Interviewer: The target is CutA, a divalent-cation tolerance protein from Gammaproteobacteria, and the binder is a nanobody, numbered sequentially rather than by an antibody scheme.

Target: MSNDSPYLIVFSTCPDERVAEHVAETLIDRRQAACVNIIPKIRSIYHWKGNIERDWEVLLLIKTHKAQFQALEDTIVELHPYELPEIVAVSLETGLADYLRWIDSTLEPEE

Starting nanobody: EVQLVESGGGVVQPGGSLRLSCVASRIIFSLSNMAWYRQTPGNQRDWLATIYSSGLILYADSVKGRFTVSRDNAKNTVYLQMNSLRPEDTALYYCRDLKNRYWGQGTLVTVSS

In silico complex, binder last:
Amino acid sequence: MSNDSPYLIVFSTCPDERVAEHVAETLIDRRQAACVNIIPKIRSIYHWKGNIERDWEVLLLIKTHKAQFQALEDTIVELHPYELPEIVAVSLETGLADYLRWIDSTLEPEE
Amino acid sequence: EVQLVESGGGVVQPGGSLRLSCVASRIIFSLSNMAWYRQTPGNQRDWLATIYSSGLILYADSVKGRFTVSRDNAKNTVYLQMNSLRPEDTALYYCRDLKNRYWGQGTLVTVSS
Repeated sequence: MSNDSPYLIVFSTCPDERVAEHVAETLIDRRQAACVNIIPKIRSIYHWKGNIERDWEVLLLIKTHKAQFQALEDTIVELHPYELPEIVAVSLETGLADYLRWIDSTLEPEE
Repeated sequence: EVQLVESGGGVVQPGGSLRLSCVASRIIFSLSNMAWYRQTPGNQRDWLATIYSSGLILYADSVKGRFTVSRDNAKNTVYLQMNSLRPEDTALYYCRDLKNRYWGQGTLVTVSS
């Protein structure tokens, strides 16, 4: 059975706390995310330009809806200092019904 | 290959000032987002400041008001002006091209009486 939940958790990594806060606040202000968790001091290990790089970064854990994803992606690309920012999403399998309804109401524009 | 060369480090007394430079090559510097970090022995590199190609500037709380970042696109150079230096500012200072995620080699700043 296909899981067609419209709710997403979107992951994006930032080089520092100020970029992370700026992106998060902008997504909230534009009603492109209902909530953004900012997780400091993640350890990133990856191949880059022929080397293995090891950075401390900041993780954004973004609760949103499929309907907002394209606008959210555009905002992150606009604000993110990396040329290739991480923007990946997973669908929520399930959740507390009242919390999911809160996501819906939070993403609706006022008036 | 991107190349970032920091300079301007040295020994300075507490309360003094230093200006660090980072010259970039083999990038489109006017489109770059540049950052400064520092590292003390046994610790991680700590972010200090970022200057976007757009001119947006962000600072870490620990250096806000004492350090100023700027750029000169004609010279492919980003600067870090460090004022009111303290012994705790002793570190190896790195510039970084955030867009392409490249690091410089670092320049040493020592603040001691």

Where is the site?

Designer: It spans CutA's loop residues P15, D16, K49 and P81 to E83, helix residues R18 and V19, and strands carrying Y46, W48 and E53 to E57. All structures and binding effects here are computed, not measured.

Interviewer: In the nanobody's CDR3, L98 rests against CutA's P15 and P81, and Y102 against K49. Could L98Y with Y102Q give a tighter hold?

Designer: No, the predicted hold is looser. No reliable pose emerges, so contacts cannot say which change is responsible.

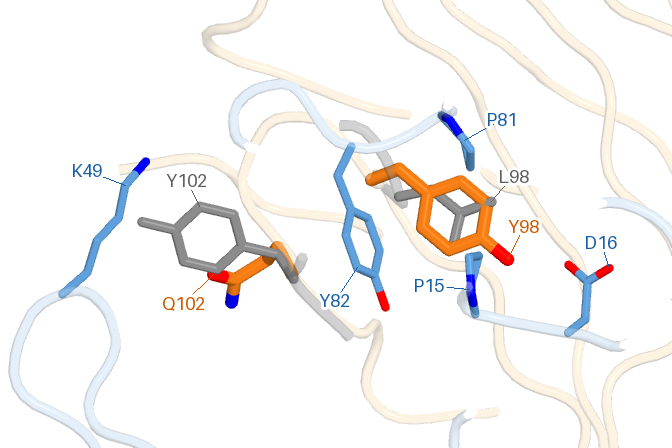
L98Y and Y102Q near CutA's P15, K49 and P81, with old side chains gray, new ones orange and target residues blue. The close-ups each come from a single predicted structure, whose polar contacts are dashed; the text follows the consensus of the predictions, so the two can differ.

Interviewer: S54 has no steady partner, L56 grazes CutA's H22, and Y102 leans on K49. Should S54D, L56I and Y102D go into affinity maturation?

Designer: Yes, they seem to boost predicted binding, and this variant becomes the parent. I56 lies against CutA's R18, D102 forms a salt bridge with K49, and D54 has no lasting contact. The binder's Q44 gains R43 and R54 but loses its hydrogen bond to W56, while N33 leaves P81. Better packing or charge pairing may contribute, but no change is isolated.

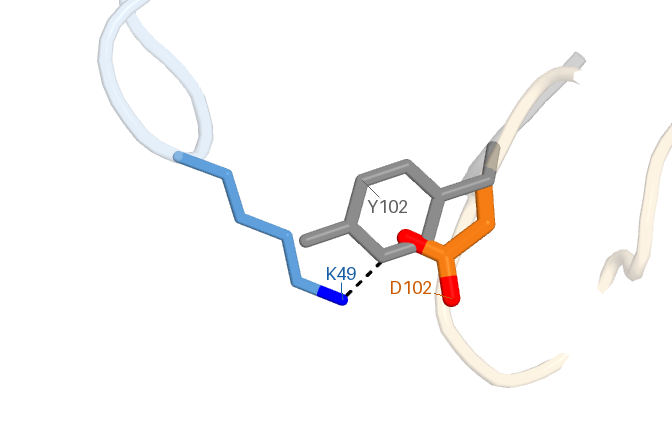
Y102D beside CutA's K49.

Interviewer: S32 lacks a steady contact, while I56 and D102 meet CutA's R18 and K49. Verdict on S32H, I56L and D102Y?

Designer: Strongly detrimental, as modelled, with no dependable pose. Two reversions arrive with a new histidine, so this variant alone cannot apportion blame.

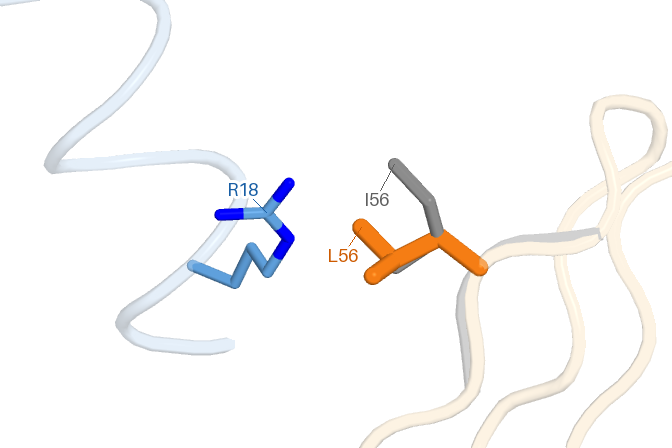
I56L near CutA's R18, with the variant laid onto the parent's pose.

Interviewer: In CDR2, Y52 hydrogen-bonds to CutA's D16 and touches V19, and L58 lies against R18. How would you categorise Y52F with L58R?

Designer: Sharply affinity-reducing in the prediction. The placement is uncertain, but phenylalanine lacks the hydroxyl for D16, and arginine could repel R18.

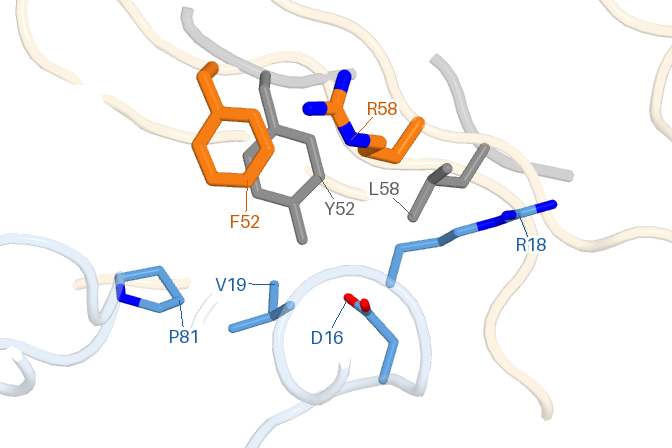
Y52F and L58R near CutA's D16, R18 and V19.

Interviewer: Is binding lower or higher after just I56L and D102Y, replacing the partners of CutA's R18 and K49?

Designer: Predicted binding is lower. The nanobody sits differently, with L56 on CutA's H22 and Y102 without a steady partner, so the parent's pair may help set the orientation. The loss is larger with S32H included, suggesting that histidine does harm of its own.

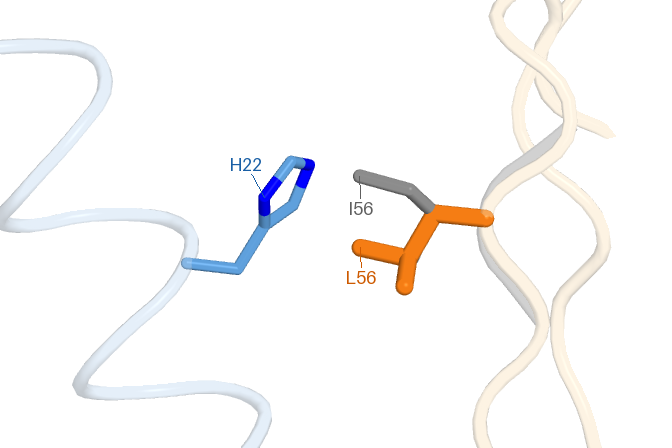
I56L near CutA's H22, with the parent laid onto the new pose.

Interviewer: Y52 contacts CutA's D16 and V19, and N100 makes backbone hydrogen bonds to W48 and K49. Could Y52R with N100E tighten the hold?

Designer: No, a far looser hold is expected, and no clear pose appears. Arginine may fit poorly where the tyrosine ring sits, though glutamate could also be responsible.

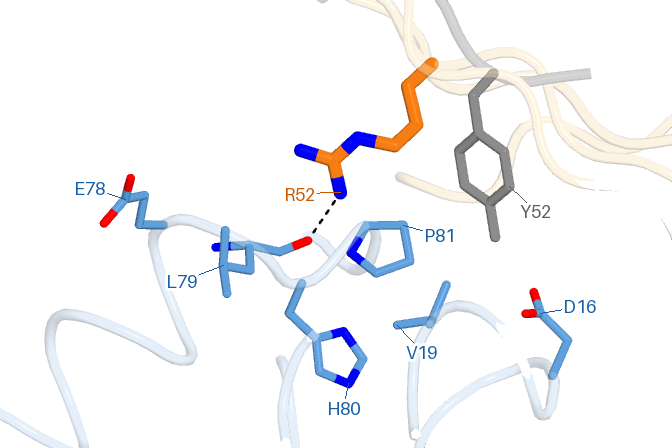
Y52R near CutA's D16, V19 and P81.

Interviewer: L58 touches CutA's R18, L98 its P15 and P81, and N100 its W48 and K49. Should L58S, L98V and N100Y go forward?

Designer: No, they seem to undermine modelled binding severely. Without a trustworthy pose, I can only suggest that valine reaches the prolines poorly or that tyrosine crowds the loop.

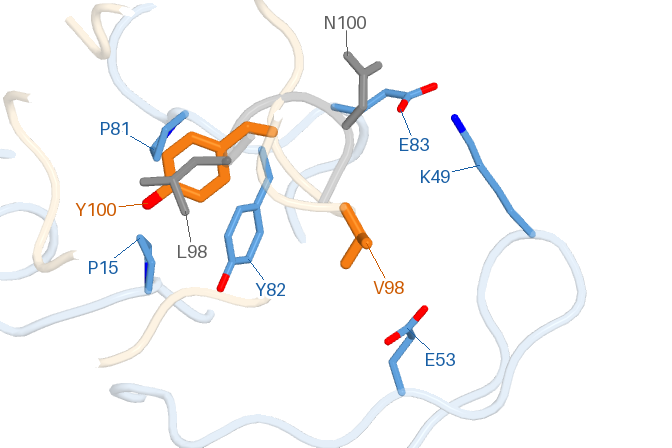
N100Y and L98V near CutA's P15, K49 and P81.

Interviewer: Verdict on L58N with L98Y, replacing the leucines against CutA's R18 and those two prolines?

Designer: Highly beneficial in the prediction, making this the new parent. N58 stays against R18. Y98 keeps both prolines and adds packing and a hydrogen bond with CutA's D16. Elsewhere, the binder's D46 gains a hydrogen bond to W56, and R96 loses one to Y46.

Aromatic rings sit well against proline, and a hydroxyl suits aspartate, so tyrosine plausibly serves both needs. Yet L98Y fares worse alongside Y102Q in the starting design, so context seems to matter, and N58 may share the credit.

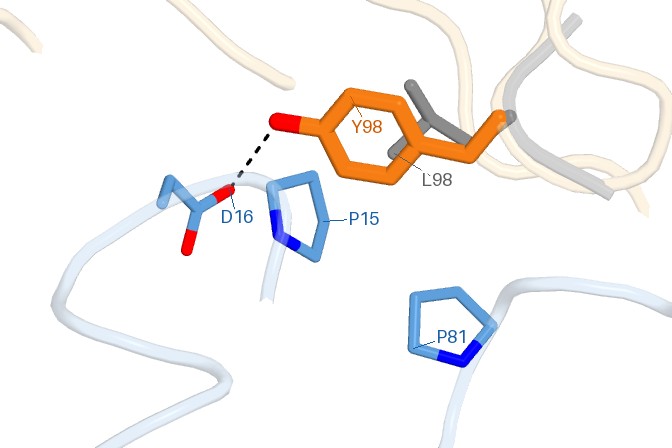
L98Y beside CutA's P15, D16 and P81.

Interviewer: D54 now forms a salt bridge with CutA's R18, which N58 also touches. How would you categorise D54E with N58E?

Designer: Affinity-reducing, as computed. E54 keeps the bridge and E58 the packing, so the contacts don't explain the loss. Extra negative charge near an arginine is no guarantee of improvement.

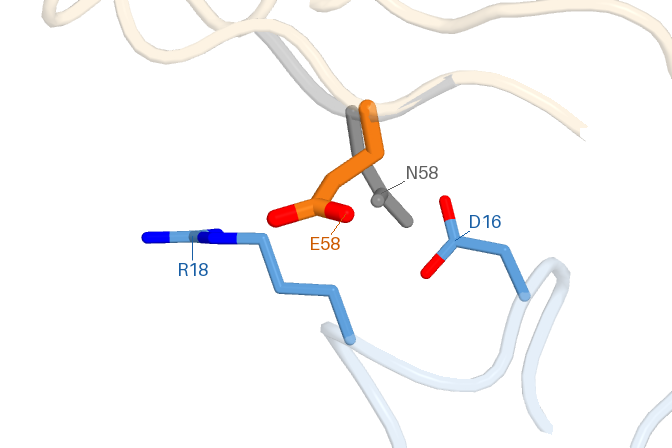
N58E near CutA's D16 and R18.

Interviewer: I56 meets CutA's R18, and Y98 its P15, D16 and P81. Is binding lower or higher after I56F with Y98F?

Designer: Much lower, by prediction. F56 still touches R18 and F98 the prolines, but F98 has no contact with D16. The pose shifts, and the binder's Q44 and D46 lose W56 while N58 loses R18. Either the missing hydroxyl or the bulk at 56 could be the cause.

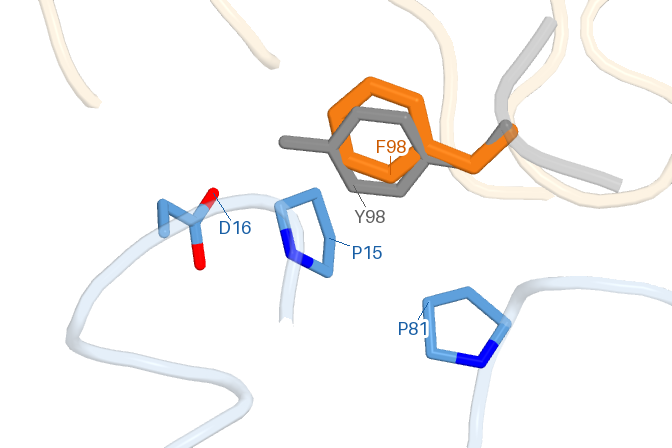
Y98F beside CutA's P15, D16 and P81.

Interviewer: Y98 covers that same patch, and D102 pairs with CutA's K49. Could Y98P with D102Q give a tighter hold?

Designer: No, the computed hold is far looser, with no settled pose. Proline removes both aromatic ring and hydroxyl, and may distort the CDR3 backbone.

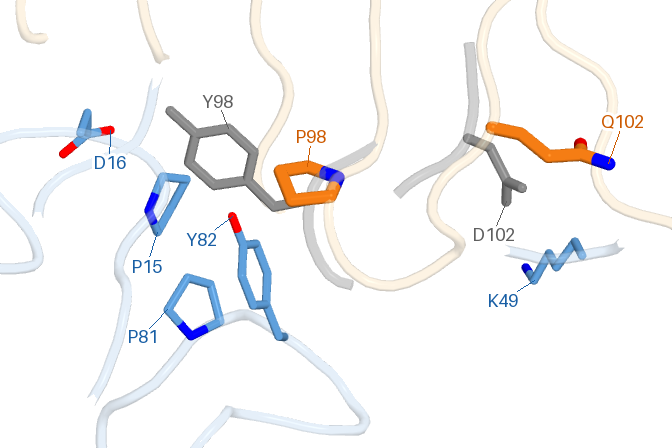
Y98P and D102Q near CutA's P15, D16, K49 and P81, with the variant laid onto the parent's pose.

Interviewer: With the same contacts at stake, should Y98R and D102E enter the maturation round?

Designer: No, they are predicted to undermine binding badly. Although both charges look complementary to CutA's D16 and K49, no convincing pose results. Perhaps flexible arginine cannot replace a ring against the prolines.

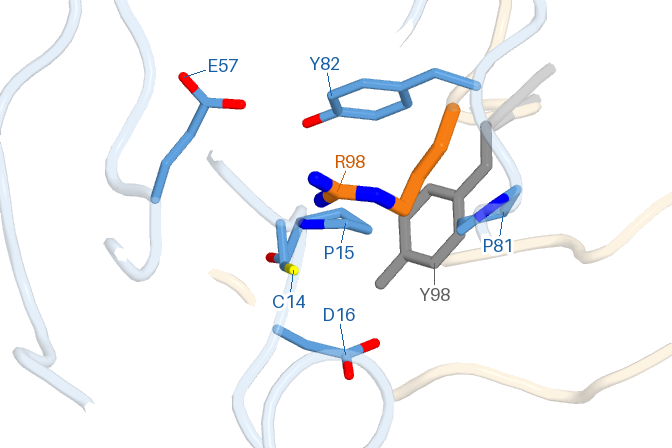
Y98R near CutA's P15, D16 and P81, with the variant laid onto the parent's pose.

Interviewer: N58 rests on CutA's R18, and D102 bridges to K49. Verdict on N58S with D102S?

Designer: Beneficial, as modelled, and this becomes the parent. The serines only brush R18 and K49, so the contacts don't explain the gain. The salt bridge appears dispensable, and serine at 58 is probably not what sinks the earlier variant with L98V and N100Y.

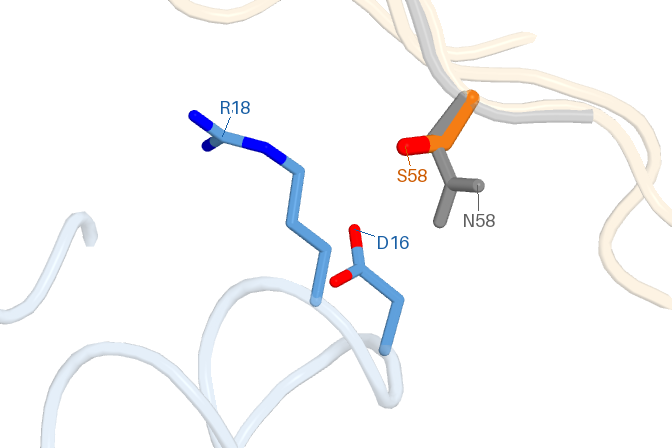
N58S near CutA's D16 and R18.

Interviewer: Y52 now bonds to CutA's D16 and leans on R18, while N100 keeps its backbone bonds to W48 and K49. Which category fits Y52E with N100D?

Designer: Strongly affinity-reducing, by prediction. E52 loses D16 and scarcely reaches R18. D100 keeps W48 and trades its backbone bond with K49 for a salt bridge. New contacts appear elsewhere, but the binder's R101 loses its bridge to D55, and W103 its bond to E53. Those losses, with the tyrosine's, may outweigh the gains.

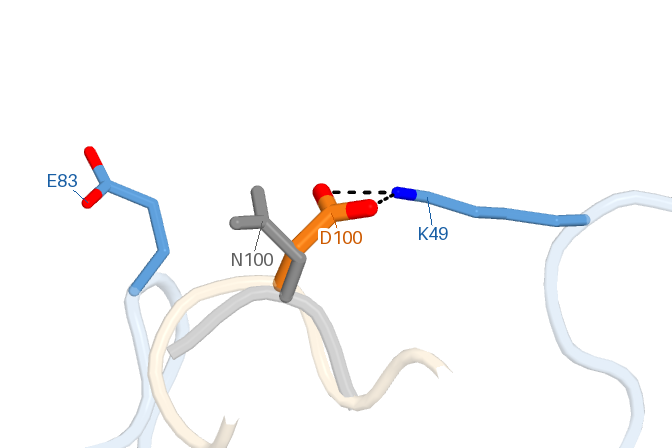
N100D near CutA's K49 and E83.

Interviewer: R96 forms a salt bridge with CutA's D55. K99 bonds backbone to backbone with P81 and E83, and lies against E83. Is binding lower or higher after R96H with K99Y?

Designer: Far lower, as computed. Y99 keeps those contacts and adds CutA's Y82, but H96 has no steady partner, and framework contacts with R54 and W56 are lost. Histidine is shorter and mostly uncharged, so the broken bridge is a plausible cause, though not an isolated one.

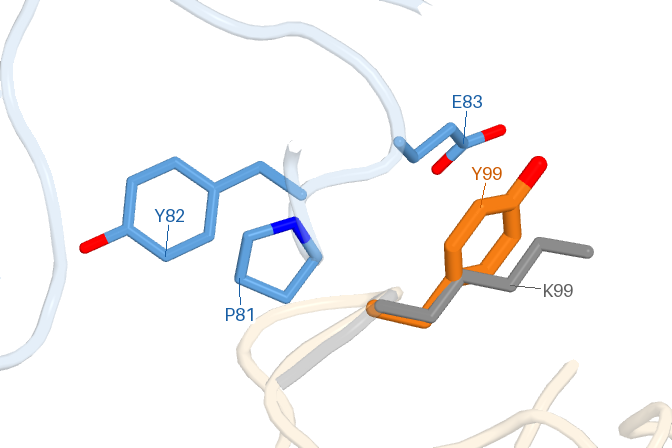
K99Y beside CutA's P81, Y82 and E83.

Interviewer: R101 nestles against CutA's Y46, W48 and Y82, hydrogen-bonds to Y46, and bridges to D55 and E57. Y52 contacts D16 and, like I56, R18. Could Y52L, I56V and R101K tighten the hold?

Designer: No, the modelled hold is much looser. K101 keeps the aromatic packing but loses the hydrogen bond and both bridges. L52 only grazes P81, V56 has no steady contact, and other contacts rearrange. Lysine probably cannot reproduce arginine's broad fan of hydrogen-bond donors, though the CDR2 changes may matter as much.

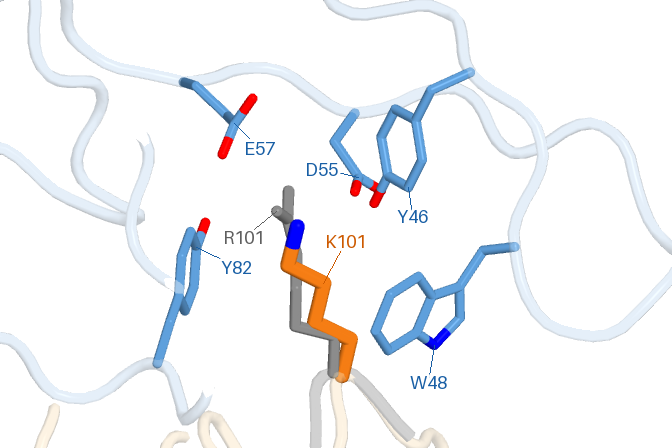
R101K among CutA's Y46, W48, D55, E57 and Y82.

Interviewer: Y98 covers CutA's prolines and D16, and R101 fills that aromatic, acidic site. Should Y98G with R101G go into maturation?

Designer: No, they seem to undermine predicted binding heavily, leaving no credible pose. Glycines remove two well-connected side chains and probably make CDR3 floppier.

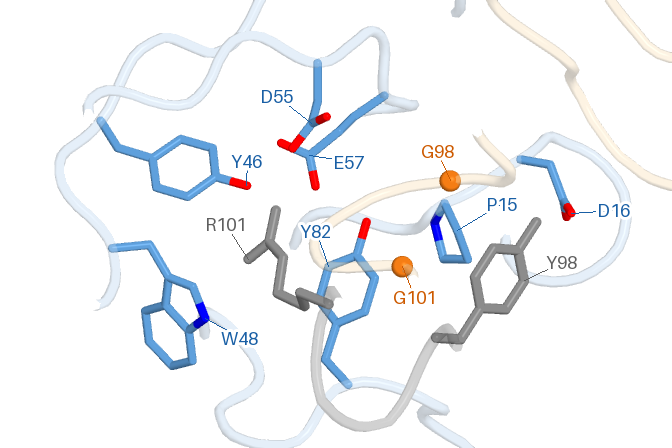
R101G and Y98G near CutA's P15, D16, Y46, W48, D55 and E57.

Interviewer: I56 touches CutA's R18, and Y98 its P15, D16 and P81. Verdict on I56L with Y98Q?

Designer: Very detrimental, as predicted. L56 keeps R18, and Q98 touches both prolines and hydrogen-bonds to D16, though it no longer packs against D16. The binder's Y52 picks up that packing, but R45, D46 and K99 lose bonds to E53, W56 and P81 respectively. A hydrogen bond without the ring may be insufficient, although I56L could contribute.

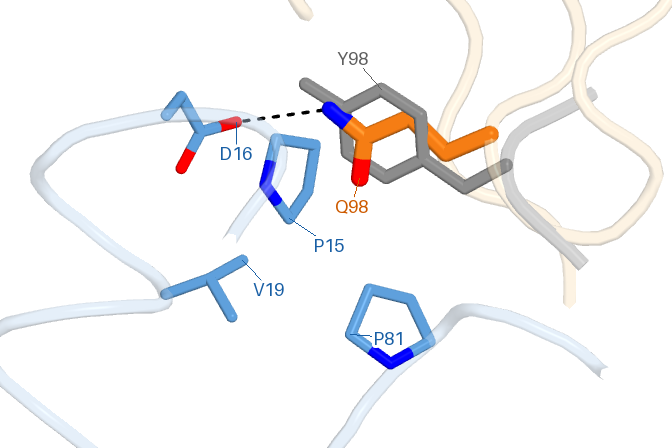
Y98Q near CutA's P15, D16, V19 and P81.

Interviewer: Which design is best overall?

Designer: The parent carrying S54D, L56I, L58S, L98Y and Y102S relative to the start. Its predicted binding is far better than the starting nanobody's, and its interface is modelled with confidence.

Final nanobody: EVQLVESGGGVVQPGGSLRLSCVASRIIFSLSNMAWYRQTPGNQRDWLATIYSDGIISYADSVKGRFTVSRDNAKNTVYLQMNSLRPEDTALYYCRDYKNRSWGQGTLVTVSS

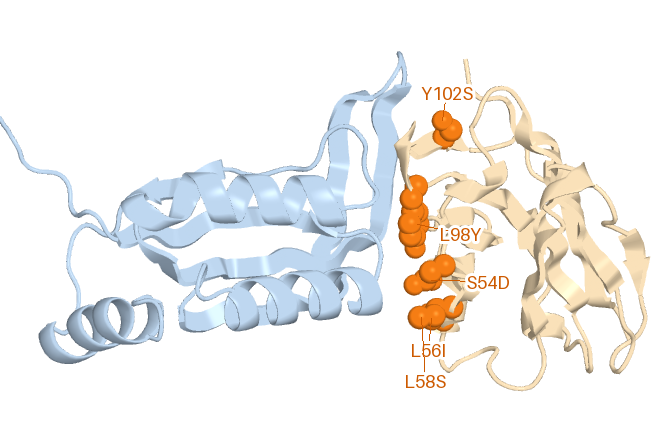
The whole final complex, with CutA pale blue, the nanobody pale orange and side chains that differ from the start as orange spheres.

Interviewer: What does this target want from a binder?

Designer: The predictions favor a CDR3 with tyrosine at 98 for CutA's P15, P81 and D16, arginine at 101 for its aromatic cluster, D55 and E57, and arginine at 96 for D55. The binder's K99 and N100 supply backbone bonds. In CDR2, they favor tyrosine at 52 for D16, with aspartate at 54 and isoleucine at 56 around R18. Framework residues 44 to 46 add contacts along CutA's strands, while small serines suffice at 58 and 102.

They disfavor replacing those tyrosines or arginines, swapping N100, introducing histidine at 32, or placing glutamates at both 54 and 58. Because every variant combines changes, each single-position preference remains an inference.